# Nanobody design against a Sel1 repeat protein

The target is a Sel1 repeat protein from Acidovorax sp. Leaf78.

Target sequence: MMNLGFFYDEGLGTPASKHLAKIWYRKARHAGDFVASNNLAILFRERHAHRSSFHWFRKAALDGDGDAWVELAKCHLKGSGTSLSAARARECLRRAMRSRFITPAGREEAQALLRVQGVLQSLRYRRS

Starting nanobody, numbered sequentially along the chain: QVQLVESGGGLVQAGGSLRLSCAASGYTPGIALIGWYRQAPGKERELVAGIVVIIDKTYYADSVKGRFTISRDNAKNTVYLQMNSLKPEDTAVYYCAALLKKTPGGPYWGQGTQVTVSS

Predicted starting complex, target first:
Amino acid sequence: MMNLGFFYDEGLGTPASKHLAKIWYRKARHAGDFVASNNLAILFRERHAHRSSFHWFRKAALDGDGDAWVELAKCHLKGSGTSLSAARARECLRRAMRSRFITPAGREEAQALLRVQGVLQSLRYRRS
Amino acid sequence: QVQLVESGGGLVQAGGSLRLSCAASGYTPGIALIGWYRQAPGKERELVAGIVVIIDKTYYADSVKGRFTISRDNAKNTVYLQMNSLKPEDTAVYYCAALLKKTPGGPYWGQGTQVTVSS
Repeated sequence: MMNLGFFYDEGLGTPASKHLAKIWYRKARHAGDFVASNNLAILFRERHAHRSSFHWFRKAALDGDGDAWVELAKCHLKGSGTSLSAARARECLRRAMRSRFITPAGREEAQALLRVQGVLQSLRYRRS
Repeated sequence: QVQLVESGGGLVQAGGSLRLSCAASGYTPGIALIGWYRQAPGKERELVAGIVVIIDKTYYADSVKGRFTISRDNAKNTVYLQMNSLKPEDTAVYYCAALLKKTPGGPYWGQGTQVTVSS
């Protein structure tokens, strides 16, 4: 996807082609921004610096990375780098589902976690 | 797709123990949640214990915390429910259940196994 911007910029020479190249350059630059944040988040997680890892996943997510929204949801469900919050996890998953920049695997996982949360809420309502 | 077969139910005295097993077969890597529900006569089916595979975390209903333990043996594709300090109110049909990552809707269900706790 990133390489299409360079292809359109160099190869086609039409006004429509140049417009498409601008669109692809913006998508490529934007994706590059949250890829760097995502990589930092993973590095901090590997070092067990969970608060820092959460911060960089949050930055990637706010920059439009739908897969980072899924990682934030997992953090909220586990209390990793943040407090436990089913409500915040659910909001992160909804944002993941609306993201334009999410992998098929990330979308599948977000959908599965939303269904799991529905099931787990029955435990909270059934306590006596 | 996924098949779930329960075993280990039976009749037991109050205060006793049972261990339920759920053998999973088919496409088990696609499981998002696997666990145990129960249904007593005249009541709705309720989640008792589960493993959320995606985050590797166990969950329990408040009514069974400290008495029941869910565990998994990945080599055998089997989930266990160790039930200790059983009470007559634990009497129910126990169902193994799995939610899949890709398939929307409710869980795949096993056939159920009866647990009866006498006083």

None of these binders has been made or tested, so all structures and binding effects are predictions.

## CDR contacts along target residues 108–119

The first mutant is I54L+K101P. In the starting binder, I54 in CDR2 rests against target E109 and L113, while K101 in CDR3 touches target E108 and A112 and hydrogen-bonds through its backbone to target R115. The mutant ranks better, and both substitutions are kept. L54 and P101 retain the packing, the backbone bonding to target R115 passes to binder K102 and G106, and binder A32 reaches target A112. Proline may stiffen CDR3 in a useful shape, though its effect cannot be separated from that of L54.

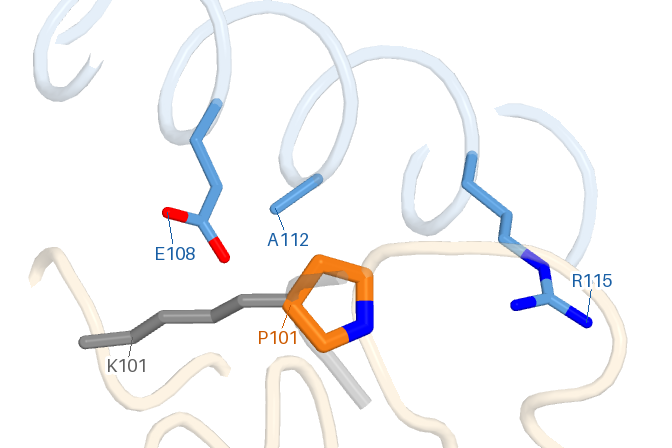
K101P beside target E108, A112 and R115, with the old side chain in gray, the new one in orange and target residues in blue. Each close-up shows one of several predicted models, with close polar atoms joined by dashes; the text counts only contacts that most of the models share.

L33F+T58S changes a CDR1 leucine that touches target V119 and a CDR2 threonine with no lasting target contact. The pair is predicted to boost binding and is carried forward. F33 covers target V116 as well as V119, while S58 stays off the target. Binder K102 gains a salt bridge to target E108, and backbone bonds to target R115 shift from binder L100, K102 and G106 to P101 and T103. Either wider coverage of the valines or the rearranged CDR3 could be responsible.

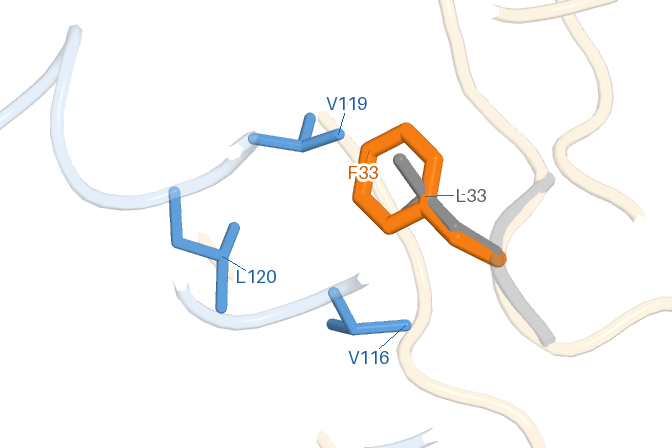
L33F with target V116, V119 and L120.

## CDR2 and CDR3 around target L77, R115 and L120

Y59W+K102R alters the CDR2 tyrosine lying on target L120 and the CDR3 lysine paired with target E108. It ranks far worse than the best design so far. W59 still meets target L120, but R102 only grazes target E108 and R115. The lost salt bridge is a plausible cost, even though the positive charge is preserved, and the bulkier tryptophan may add to it.

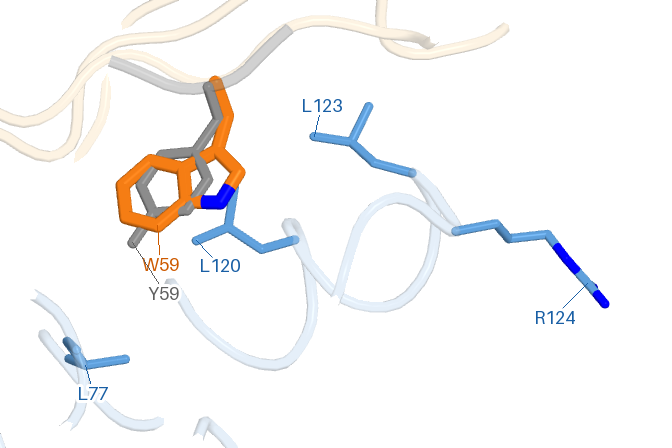
Y59W among target L77, L120, L123 and R124.

I55Y+Y59W combines the same change over target L120 with one at CDR2 residue I55, which nestles against target K74, L77 and K78. Predicted binding is greatly diminished. The mutant has no reliable modelled pose, so crowding by the larger rings is only a possible explanation.

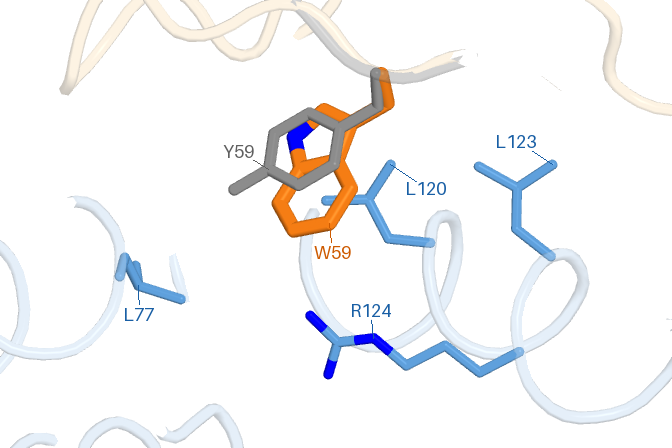
Y59W, overlaid on the earlier design's pose, near target L77, L120, L123 and R124.

In I55L+L99Y, leucine replaces the isoleucine on target K74, L77 and K78, and tyrosine replaces a CDR3 leucine that touches target R115 and V116. The result ranks far worse. L55 keeps the old contacts and adds target L113, while Y99 trades target V116 for V119. As both still reach the target, the problem may be shape: different branching at 55, or a large ring at 99.

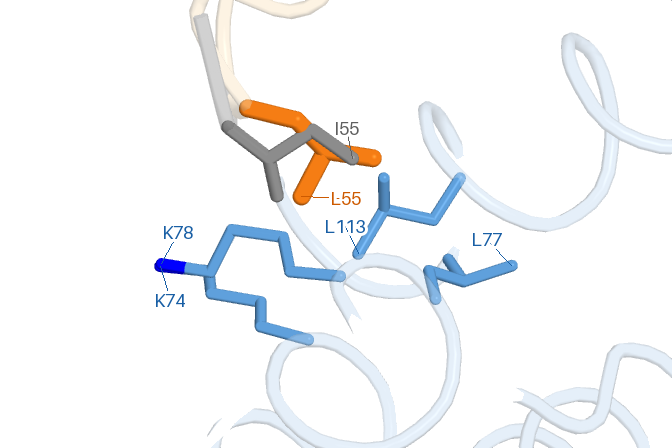
I55L against target K74, L77, K78 and L113.

L54I+L99M restores the original isoleucine beside target E109 and L113 and puts methionine in place of the leucine on target R115 and V116. This mutant ranks worse. I54 has the same partners, but M99 moves from target V116 to V119, and binder P101 loses target A112. These losses may outweigh gains elsewhere, which include a hydrogen bond from binder Y59 to the backbone of target L77.

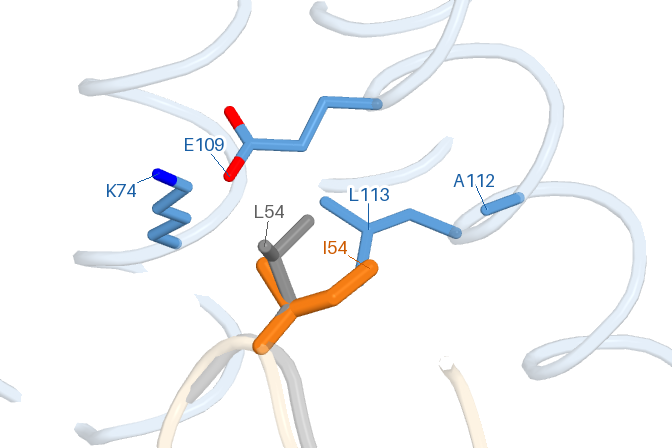
L54I with target K74, E109, A112 and L113.

L54M+L99I varies the same leucines, one on target E109 and L113, the other on target R115 and V116. The ranking is essentially unchanged, and neither substitution is kept. M54 preserves its contacts and I99 adds target V119 without leaving V116, although binder K102 loses its salt bridge and P101 its backbone bond. A branched aliphatic residue at 99 may be tolerated because it stays on target V116.

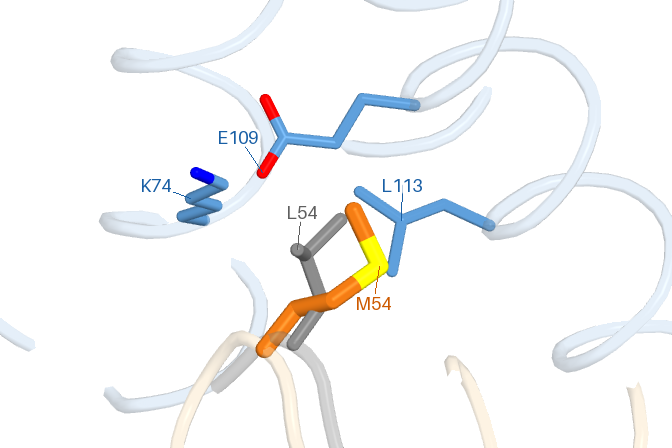
L54M beside target K74, E109 and L113.

## CDR1 and neighboring loops at target V116 and V119

F33Y+I55T adds a hydroxyl to the ring on target V116 and V119 and shortens the side chain on target K74, L77 and K78. Together they are predicted to diminish binding sharply. No dependable pose emerges. Both substitutions bring polar groups to sites of nonpolar packing, where shedding their water could be costly.

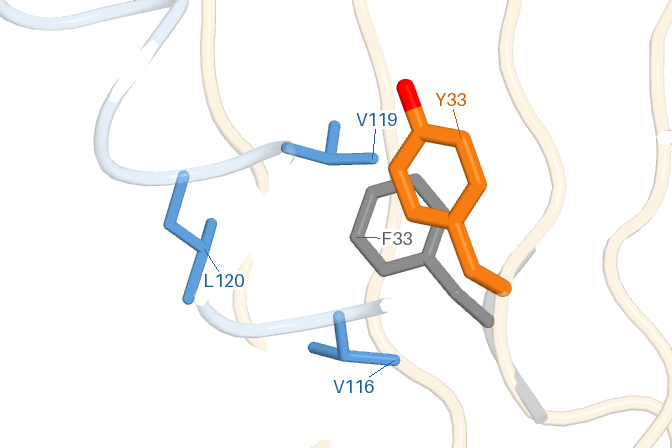
F33Y near target V116, V119 and L120.

F33L+G105D returns the phenylalanine on target V116 and V119 to leucine and replaces a CDR3 glycine whose backbone bonds to target R115. It ranks better and becomes the best design so far. L33 touches target V116, and D105 makes no stable target contact. Binder T103 gains another hydrogen bond to target R115, while K102 loses its packing against target E108. Aspartate may act indirectly through loop shape, and an aromatic ring at 33 appears dispensable.

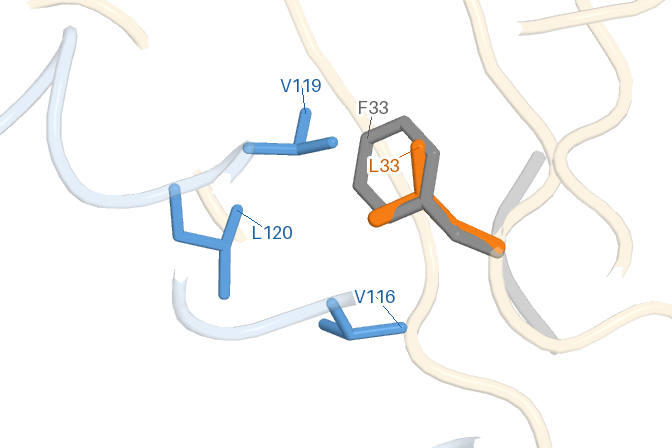
F33L alongside target V116, V119 and L120.

Y59Q+P101K removes the tyrosine on target L120 and the proline on target A112. This combination ranks far worse and cannot be placed on the target with confidence. Glutamine offers less nonpolar surface, and lysine may loosen CDR3. The starting binder does dock with K101, so that lysine is not incompatible with the site in itself.

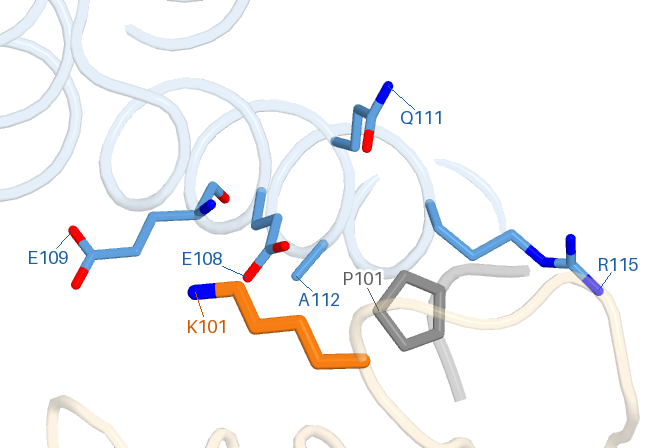
P101K, superimposed on the earlier design's pose, with target E108, A112 and R115.

L33K+L99F replaces two leucines that share target V116, with binder L99 also touching target R115 and V119. A large drop in binding is predicted, and the pose is uncertain. A charge against the valines, an oversized ring at 99, or both could disrupt this hydrophobic patch.

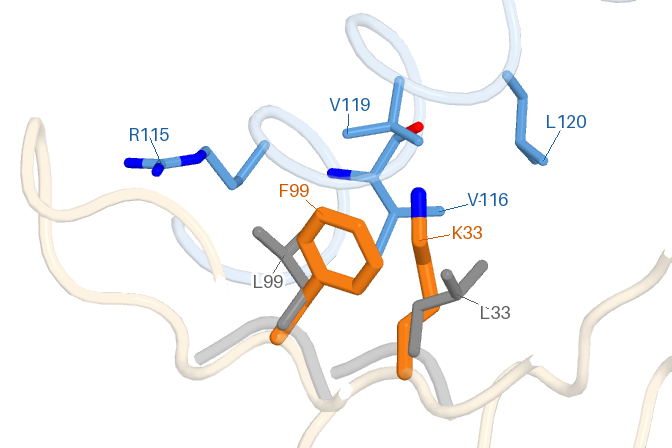
L33K+L99F, laid over the earlier design's pose, with target R115, V116, V119 and L120.

L99E+T103W changes the leucine spanning target R115, V116 and V119 and the CDR3 threonine hydrogen-bonded to that arginine. The mutant ranks far worse. E99 forms a salt bridge with target R115 and touches V119 but leaves V116. W103 merely brushes the arginine, which now bonds to the backbone of binder D105. The new charge pair apparently cannot repay the lost packing and threonine hydrogen bonds.

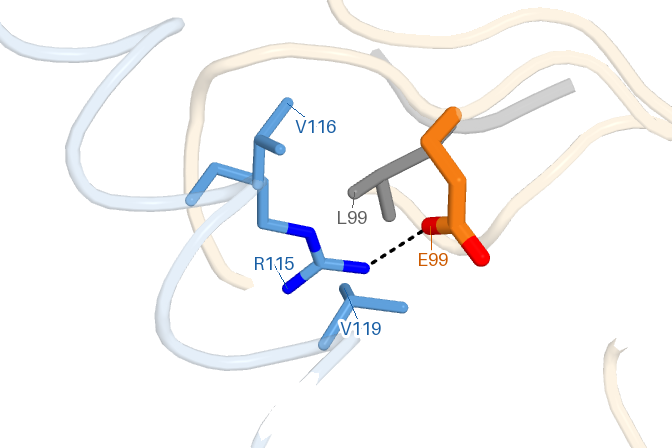
L99E facing target R115, V116 and V119.

L33H+I55L puts histidine where leucine meets target V116, and leucine where isoleucine meets target K74, L77 and K78. It is predicted to diminish binding greatly, and no trustworthy pose is available. Histidine may be too polar for the valine patch, but L55 also appears in an earlier poorly ranked mutant and could share the blame.

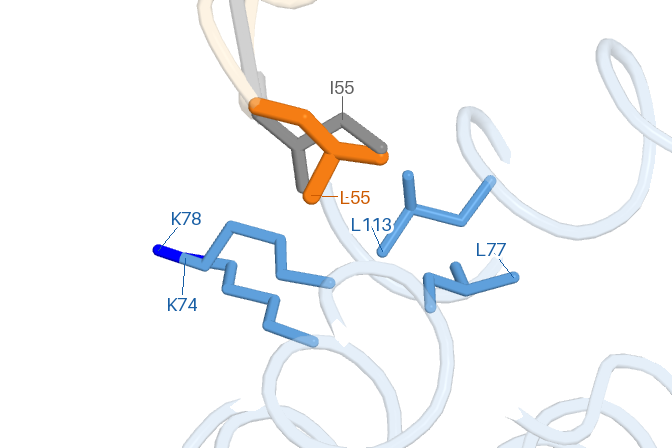
I55L among target K74, L77, K78 and L113.

## The flanks of CDR2 and the CDR3 loop

K57A+Y59K removes the CDR2 lysine that hydrogen-bonds to the backbone of target L77 and replaces the tyrosine on target L120. It ranks far worse than the best design so far. A57 makes no lasting contact, K59 still lies against target L120, and binder A32 loses target A112. The missing hydrogen bond probably matters, and a flexible lysine may be a poor stand-in for a ring.

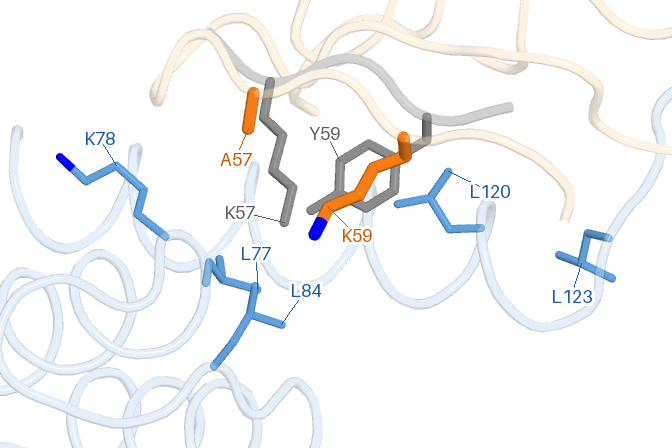
K57A+Y59K with target L77, K78, L84, L120 and L123.

V53R+P107L changes a CDR2 residue and a CDR3 residue, neither in steady contact with the target. The pair is predicted to boost binding, and both substitutions are kept. The new side chains also stay clear of the target, but binder L33 gains target L120 and binder P101 settles against target R115. Meanwhile, binder A32 loses target A112, and binder T103 loses its hydrogen bonds to the arginine. These mixed changes do not clearly explain the gain.

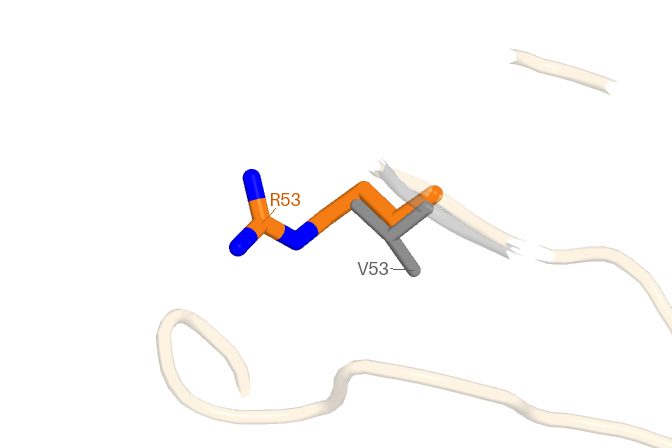
V53R, with no target residue close enough to draw.

L99D+P101F replaces the leucine on target R115, V116 and V119 and the proline that touches target A112 and R115 and bonds to the latter through its backbone. The mutant ranks far worse, has no convincing pose and is set aside. Aspartate probably suits the valines poorly, while phenylalanine may crowd the helix or free the loop from proline's restraint.

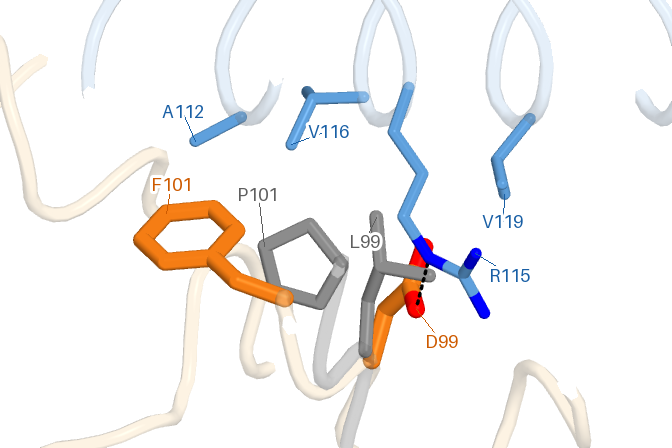
L99D+P101F near target A112, R115, V116 and V119.

## The whole interface

The best design overall carries V53R+I54L+T58S+K101P+G105D+P107L. It ranks far better than the starting nanobody, and its interface is predicted with confidence.

Final sequence: QVQLVESGGGLVQAGGSLRLSCAASGYTPGIALIGWYRQAPGKERELVAGIVRLIDKSYYADSVKGRFTISRDNAKNTVYLQMNSLKPEDTAVYYCAALLPKTPDGLYWGQGTQVTVSS

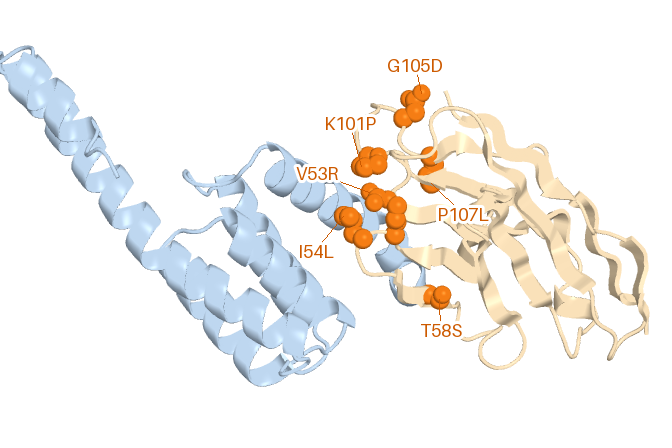
The final complex, with the target in pale blue, the binder in pale orange and side chains that differ from the start as orange spheres.

The predictions favor a binder that covers the target's helical face with closely fitting nonpolar side chains. Binder position 99 suits leucine, or perhaps isoleucine, against target R115, V116 and V119, and position 33 accepts leucine or phenylalanine on target V116. In CDR2, the favored arrangement has L54 on target E109 and L113, I55 against target K74, L77 and K78, and Y59 on target L120. Binder V52 and framework L47, neither of them varied, cover target V116 and L123 respectively.

Polar contacts border this patch. Binder K57 bonds to the backbone of target L77, binder K102 pairs with target E108, and the backbone of binder P101 engages target R115.

Because every substitution comes paired with another, individual preferences remain inferences. The predictions disfavor polar or charged residues at 33, acidic or aromatic ones at 99, and all the replacements tried for I55, K57, Y59 and K102. They favor preserving those contacts while varying nearby loop positions that do not touch the target directly.